Q: The starting design is a 91-residue minibinder against alpha-amylase from Saccharothrix.

Binder: QPLNIRISPSKKFQKRQEKYLKEFLEEGEYSDEEIVEKVADKIIYGQPGQEGPGYYELYSEEELEEIREKLKRYLRKQVKKYKRLYKELLQ

Target: MRRAHLALLIGVLALAACGGETPSSDADTPPPTTAQATVTGVVTDSAGLPVSDALVQPRSLDTPPHPVPELAVLSDQQGRYTWHLTPGRYEFTATKDNRTGPPVEAAAEAGRTDELDLRLP

The two are predicted to dock like this:
């Protein structure tokens, strides 16, 4: 008597309970916001030669702006730089000897390494 | 692979590091180097409720150690400067 009563109530309620939805539809799930984005590339001068020790600075173009780490990244001996950023939209500039090249816009995408070359004047 | 990183002199960064330096100096229990290490760690790892992701979410452990050493070099100069100014204001 006690088992039959309990089994009926649990069975009915368990089947009805949930919208405990199986996650069959991941299309609406945004990518994780905590995944870093990586932007890398080469800084070149007006002659197309790699430039070392060029300062590469991103600026967030999102609204509100994403925080950017408060450090400055320099190009290496092959003119390469690497930035690790929160995903978002950014404007990148390169500066050497107080001369700044034209800005280049890029999307920094979660879990990706995006290539973005920069030029100095 | 060494990082080519410099500390940004932004006003926001300057206010943050000064706040942390003042906090540890007022506690009065730490050597200069201990304050430097504690302030560097607060900057790198942050606190709950701080702006955005901390550096530890964006950099590898090797990269974080390089950033930490550059911050400590900068902060050693700042601790000496702030202690001198703080003593002058309290006299």
């Amino acid at each position: 008597m006690r088992r039959a009563h309990l089994a009926l109530l649990i069975g009915v309620l368990a089947l009805a309970a949930c919208g405990g939805e199986t996650p069959s539809s991941d299309a609406d799930t945004p990518p994780p916001t905590t995944a870093q984005a990586t932007v890398t590339g080469v800084v070149t001068d007006s002659a197309g030669l790699p430039v070392s020790d060029a300062l590469v600075q991103p600026r967030s173009l999102d609204t509100p702006p994403h925080p950017v780490p408060e450090l400055a990244v320099l190009s290496d001996q092959q003119g390469r730089y690497t930035w690790h950023l929160t995903p978002g939209r950014y404007e990148f500039t390169a500066t050497k000897d107080n001369r700044t090249g034209p800005p280049v816009e890029a999307a920094a995408e979660a879990g990706r390494t995006d290539e973005l070359d920069l030029r100095l004047p | 692979q060494p990082l080519n990183i410099r500390i940004s002199p932004s006003k926001k960064f300057q206010k943050r590091q000064e706040k942390y330096l003042k906090e540890f100096l007022e506690e009065g229990e730490y050597s200069d180097e201990e304050i430097v290490e504690k302030v560097a760690d607060k900057i790198i790892y942050g606190q709950p409720g701080q702006e955005g992701p901390g550096y530890y979410e964006l950099y590898s452990e090797e990269e974080l150690e390089e950033i930490r050493e550059k911050l400590k070099r900068y902060l050693r100069k700042q601790v000496k400067k702030y202690k001198r100014l703080y003593k002058e204001l309290l006299q």

How does it sit?

A: All structures and binding outcomes here come from computation, not measurement. Binder Asn4 and Arg6 pair backbones with target Leu74 and Ala72. Binder Ile5, Tyr55 and Ile67 gather around target Leu71, while binder Leu58, Tyr59 and Glu63 meet target His84. Binder Arg16 forms a salt bridge with target Glu70. This is the baseline until a mutant outranks it.

Q: What happens when the binder gets Asn4Trp, Arg6Tyr, Phe13Arg and Tyr59Trp?

A: The mutant ranks lower. It has no reliable pose, so whether the new rings keep the old contacts with target Leu74 and His84 is unknown.

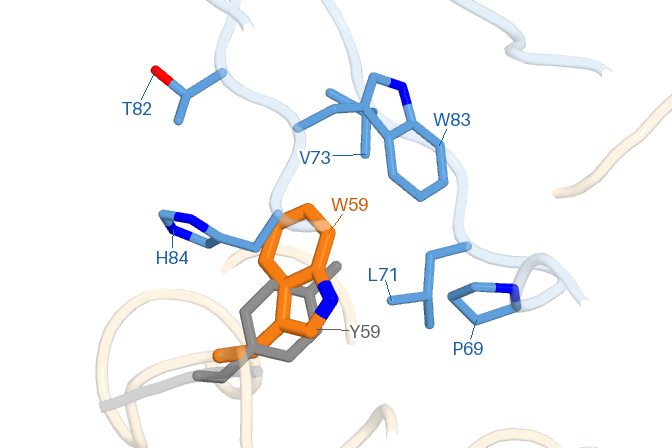
Tyr59Trp near target Pro69, Leu71 and His84, with the old side chain gray, the new orange and target residues blue. These views use one predicted model apiece and draw its polar contacts as dashes; the text follows the consensus of the predictions, so the two can differ.

Q: And Asn4Met, Ser10His, Leu58Phe and Glu63Thr?

A: Predicted affinity decreases. The placement is uncertain, but threonine may be too short to keep Glu63's hydrogen bond to target His84.

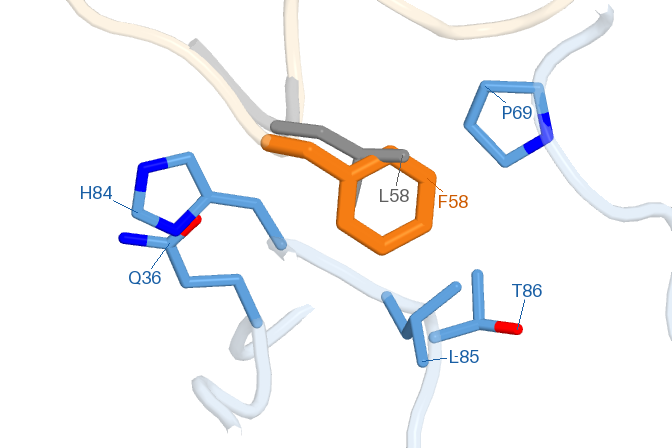
Leu58Phe, overlaid on the baseline pose, near target Pro69, His84 and Leu85.

Q: What about Ile5Val, Lys12Glu, Tyr55His and Leu58Met?

A: The ranking is about level, so the baseline stays. In a shifted pose, Val5 trades target Leu71 for Val73. His55 also leaves target Leu71 but still hydrogen-bonds to Glu70, and Met58 keeps target His84 and Leu85. Gains may offset losses.

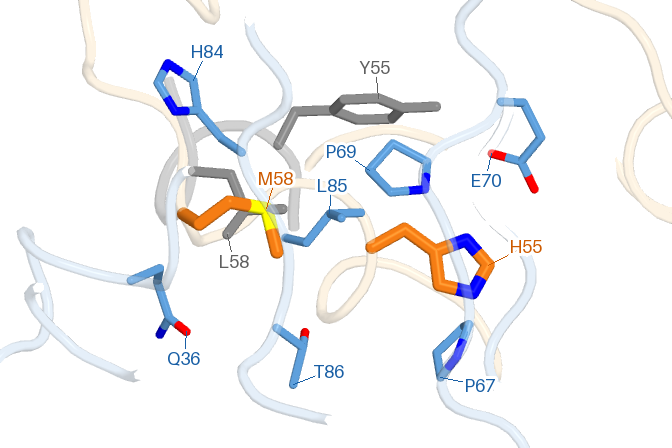
Leu58Met and Tyr55His near target Pro69, Glu70 and His84.

Q: How do Asn4Tyr, Pro53Ser, Leu58Tyr and Tyr59Phe fare?

A: Predicted affinity is essentially unchanged, and none is kept. The binder shifts, with Tyr4 retaining the backbone pairing and hydrogen-bonding to target Asp53. Tyr58 gives up target His84 and Leu85, while Phe59 adds target Pro69 and Leu71.

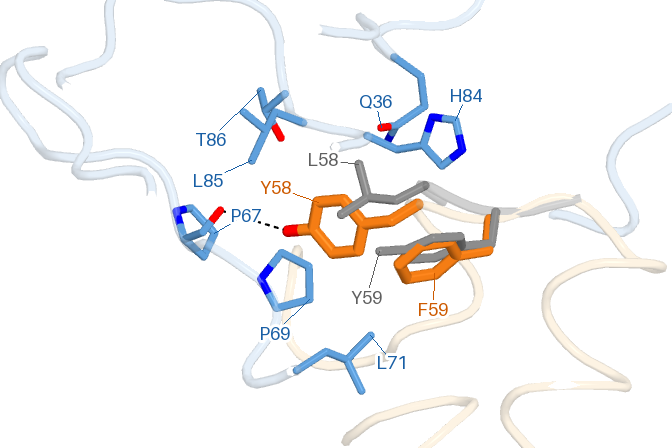
Leu58Tyr and Tyr59Phe near target Pro69, Leu71 and His84, superposed in the new pose.

Q: What do Asn4Ser, Tyr55Leu and Tyr59Leu do?

A: They are predicted to destabilize the complex. No dependable pose emerges, though removing the rings that lay against target Pro69, Leu71 and His84 plausibly costs packing.

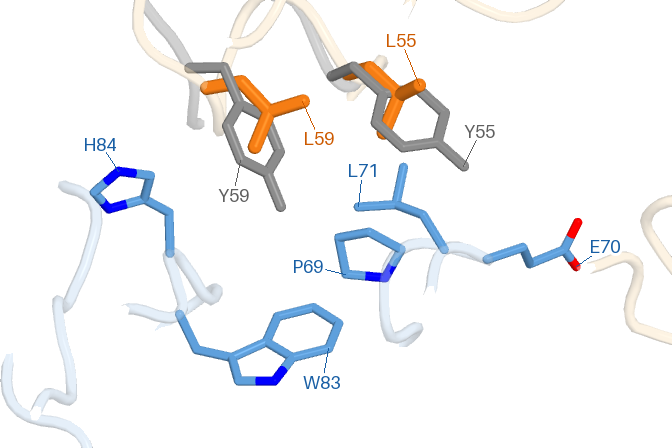
Tyr55Leu and Tyr59Leu, overlaid on the baseline pose, near target Pro69, Leu71 and His84.

Q: And Ile5Met, Arg6Glu, Tyr55Phe and Leu58Tyr?

A: This mutant comes out behind in the prediction. Its contacts are unresolved, but phenylalanine lacks the hydroxyl that Tyr55 offers the backbone of target Glu70.

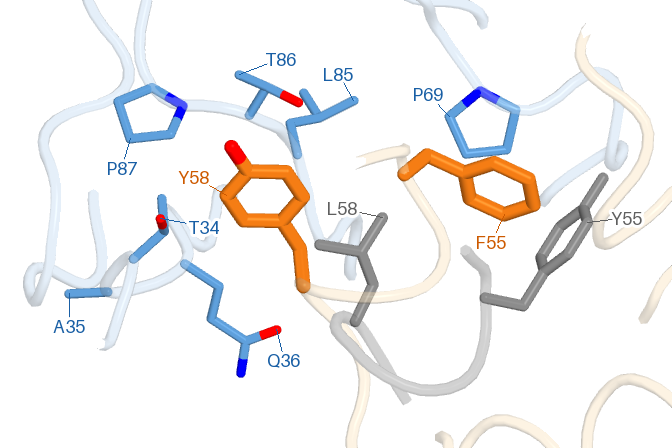
Leu58Tyr and Tyr55Phe near target Gln36, Pro69 and Leu85.

Q: What about Leu58Gln with Tyr59His?

A: The modelled interaction gets weaker. Both original residues rested against target His84. The new pose is unclear, but polar glutamine may suit the nonpolar target Pro69 and Leu85 less well than leucine.

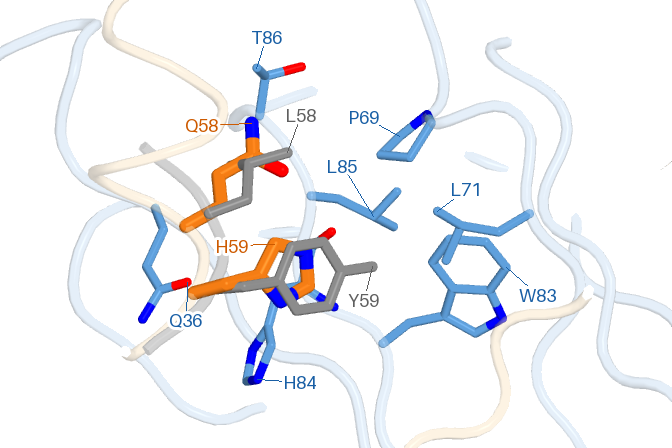
Leu58Gln and Tyr59His, overlaid on the baseline pose, near target Pro69, His84 and Leu85.

Q: How does Asn4Asp with Arg16Lys compare?

A: It ranks lower. With no trustworthy pose, explanations are tentative: aspartate may repel target Asp76, and lysine may not reproduce the salt bridge to target Glu70.

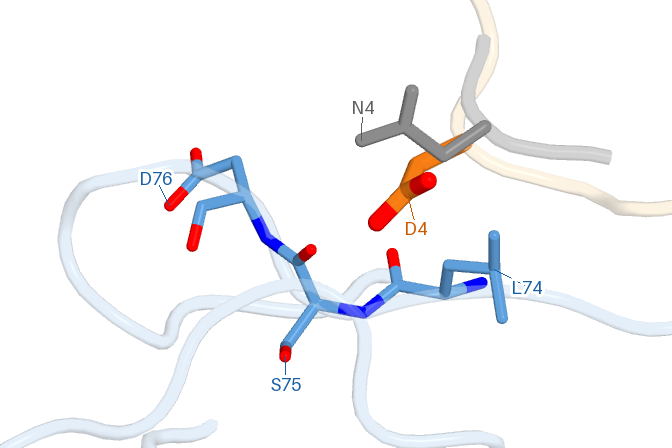
Asn4Asp, overlaid on the baseline pose, near target Leu74, Ser75 and Asp76.

Q: And Arg6Asp with Glu63Gly?

A: Predicted affinity decreases. The binder cannot be placed reliably, but short aspartate may cover less of target Leu74. Glycine has no side chain to reach target His84 and may loosen the binder's third helix.

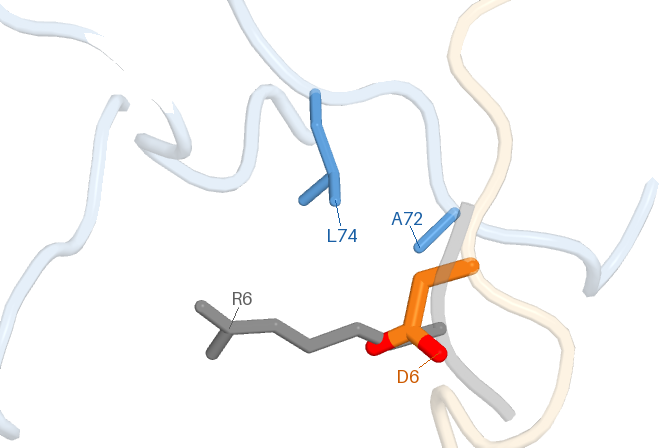
Arg6Asp near target Ala72 and Leu74.

Q: What comes of Ser8Asn, Ser10Tyr and Tyr59Val?

A: The modelled interaction weakens. The serines only grazed the target's Glu70 loop, whereas Tyr59 leaned on target His84. Losing that ring may matter, though the new arrangement is uncertain.

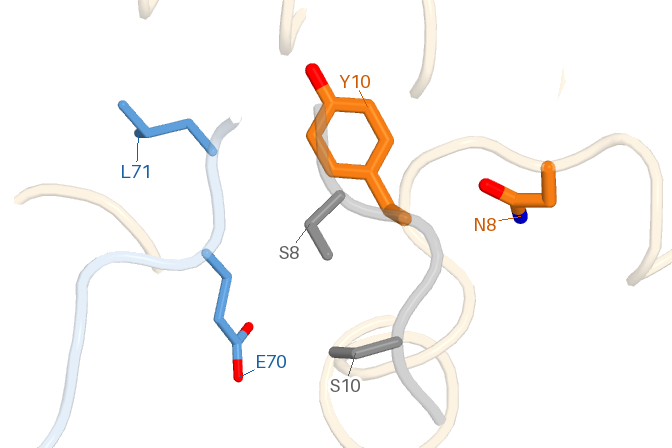
Ser10Tyr and Ser8Asn, overlaid on the baseline pose, near target Glu70 and Leu71.

Q: What about Gln1Ser, Arg6Glu, Ile35Leu and Glu57Leu?

A: The mutant ranks higher and becomes the baseline. Glu6 keeps the backbone bond to target Ala72 but stops touching Leu74. As the pose shifts, binder Ser8 meets target Ala72 and binder Ser10 hydrogen-bonds to target Glu70, while binder Arg16 loses its salt bridge and binder Leu58 leaves target His84. Leu57 only skims the target, and Ser1 and Leu35 make no lasting contact. Arg6Glu also appeared in a losing mutant, so it cannot simply take the credit.

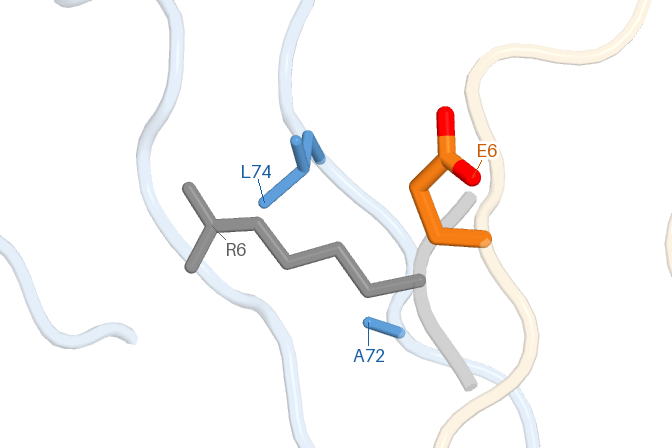
Arg6Glu near target Ala72 and Leu74.

Q: And Ser8Arg with Lys22Phe?

A: The pair is predicted to stabilize the complex and is carried forward. Arg8 keeps serine's contacts with target Glu70, Leu71 and Ala72, while Phe22 stays off the interface. Binder Arg16 regains its salt bridge as binder Ser10 loses a backbone bond, both with target Glu70. Extra positive charge may suit that acidic neighbor.

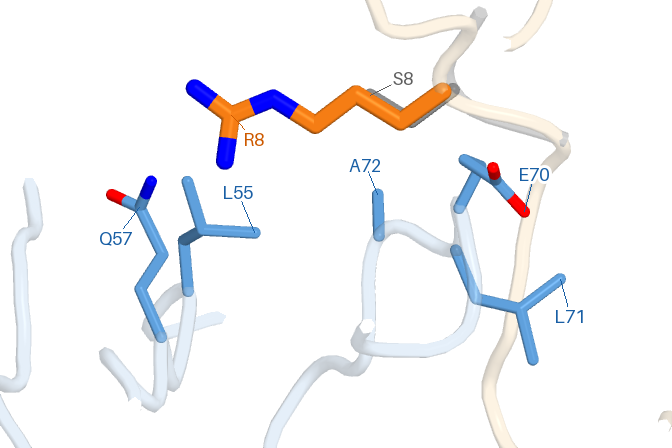
Ser8Arg near target Glu70, Leu71 and Ala72.

Q: How do Gln17Leu, Leu21Phe and Gln50Pro fare?

A: Predicted affinity increases greatly, and all three join the baseline. Leu17 and Phe21, in the first helix, make no stable target contact, and Pro50 merely brushes target Pro67. Elsewhere, binder Glu6 gains target Leu74, and binder Ile67 replaces Ile5 and Arg8 against target Leu71. Arg8 also loses its backbone bond. These contacts do not explain so large a gain; proline might stiffen its loop, or the helix edits might firm up the fold.

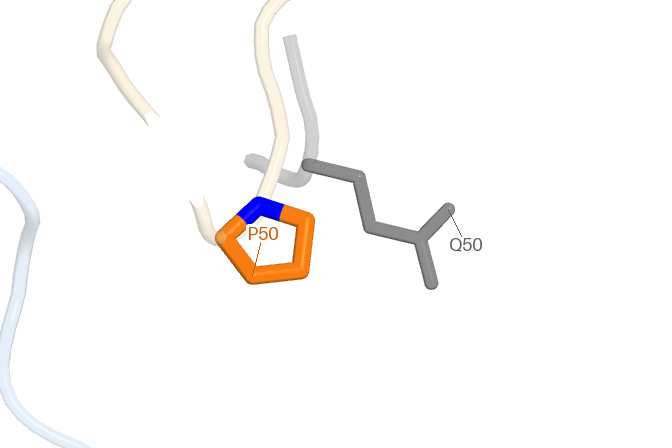
Gln50Pro, with no target residue close enough to draw.

Q: What do Glu6Arg, Leu57Glu, Gln78Glu and Arg84Lys do?

A: This mutant comes out far behind in the prediction. Arg6 keeps glutamate's contacts, Glu57 remains peripheral, and the other two lie off the interface. The pose shifts, moving binder Ile5 from target Val73 to Leu71 and taking binder Tyr59 off target Pro69. The reversions at 6 and 57 may contribute, but neither is isolated.

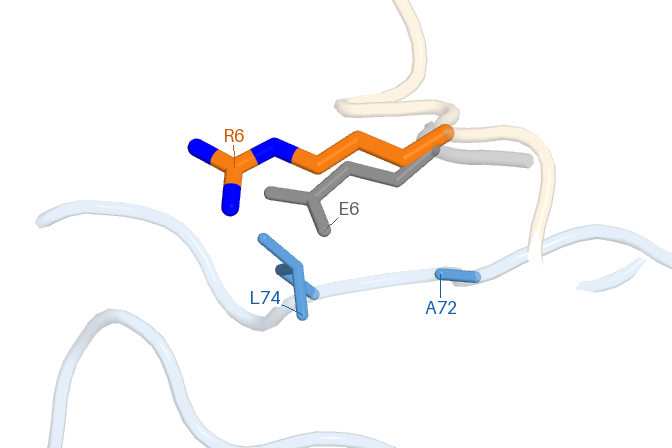
Glu6Arg near target Ala72 and Leu74, superposed in the new pose.

Q: And Glu6Tyr with Glu63Leu?

A: The modelled interaction gets much weaker. Tyr6 preserves the contacts with target Ala72 and Leu74, but Leu63 cannot hydrogen-bond to target His84. That loss may outweigh the bonds gained as the binder shifts around target Glu70.

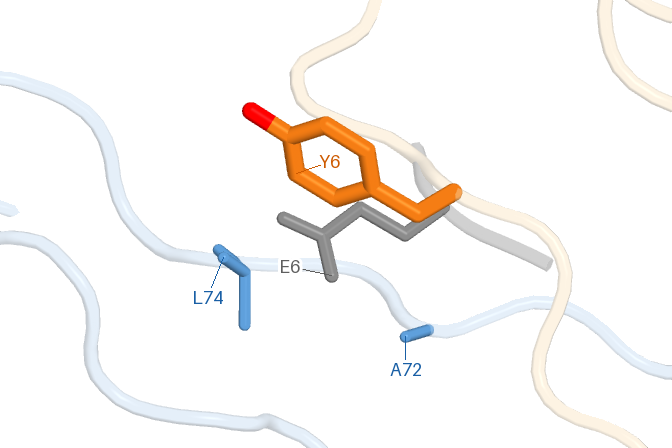
Glu6Tyr near target Ala72 and Leu74, superposed in the new pose.

Q: What about Leu58Phe, Tyr59Phe, Glu63Gln and Ile67Leu?

A: Together they rank far lower. In a shifted pose, Phe58 loses target Gln36, Phe59 loses target Pro69 and His84, Gln63 drops its hydrogen bond, and Leu67 scarcely reaches target Leu71. Chemically modest edits seem to add up across this patch.

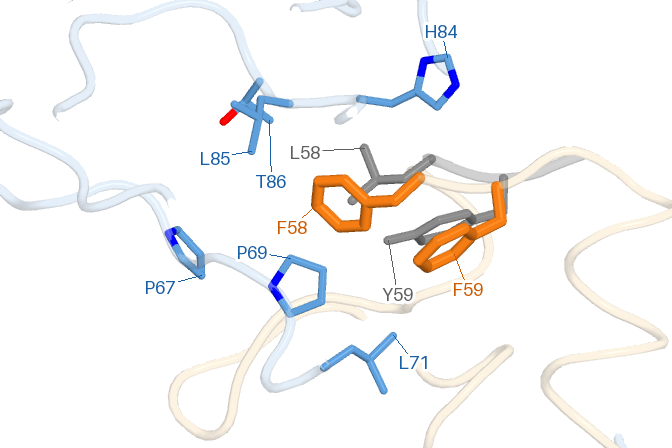
Leu58Phe and Tyr59Phe near target Pro69, Leu71 and His84, superposed in the new pose.

Q: How do Ile7Val, Pro53Phe and Tyr55Phe compare?

A: They are predicted to destabilize the complex greatly. Val7 loses a faint contact with target Leu71, and Phe53 loses target Val68. Phe55 keeps its packing but not the hydrogen bond to target Glu70's backbone, suggesting that the hydroxyl matters, though the other edits may contribute.

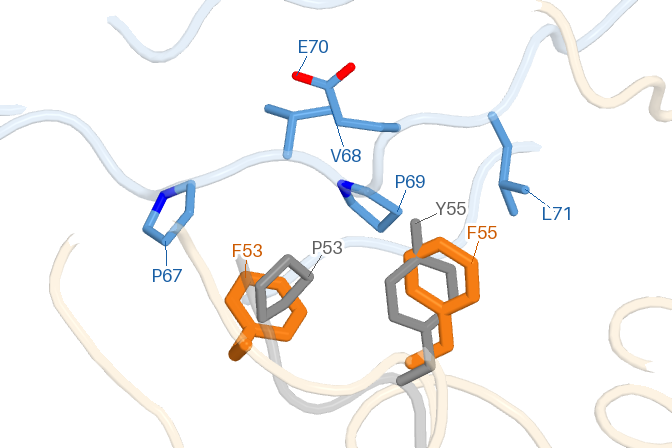
Tyr55Phe and Pro53Phe near target Pro67, Val68, Pro69 and Glu70, superposed in the new pose.

Q: Which design ranks highest overall?

A: The one carrying Gln1Ser, Arg6Glu, Ser8Arg, Gln17Leu, Leu21Phe, Lys22Phe, Ile35Leu, Gln50Pro and Glu57Leu. It ranks far above the start, with a confidently predicted interface.

Sequence: SPLNIEIRPSKKFQKRLEKYFFEFLEEGEYSDEELVEKVADKIIYGQPGPEGPGYYLLYSEEELEEIREKLKRYLRKQVKKYKRLYKELLQ

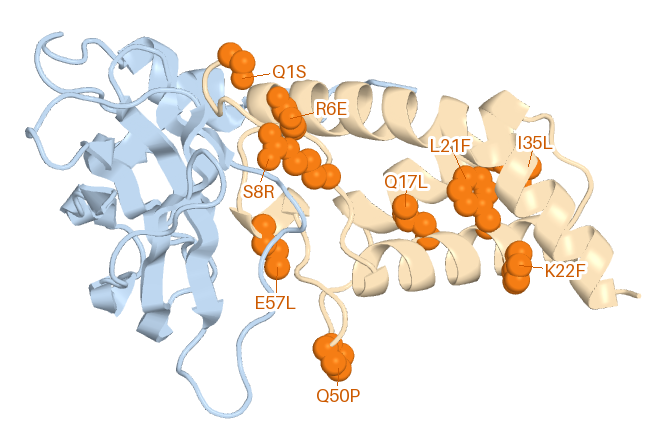
The whole complex, target pale blue and binder pale orange, with side chains that differ from the start as orange spheres.

Q: What does this target want from a binder?

A: The predictions favor backbone pairing from binder Asn4 and Glu6 to target Leu74 and Ala72, with nonpolar binder Ile5 against target Val73. Binder Arg8 rests on target Ala72, while the binder's small, polar Ser10 and aromatic Phe13 meet target Glu70.

They also favor nonpolar cover over the target's Pro67 to Leu71 loop and its His84 and Leu85. The binder supplies compact Pro53, aliphatic Leu58 and Ile67, and aromatic Tyr55 and Tyr59. Hydrogen bonds run from binder Tyr55 to target Glu70 and from binder Glu63 to target His84.

The predictions argue against replacing Glu63, removing hydrogen bonding at 55, putting glutamine at 58 or losing the ring at 59. Because the edits come in groups, these remain inferences. The favored mutants leave that central patch unedited and change its edges and the supporting helices.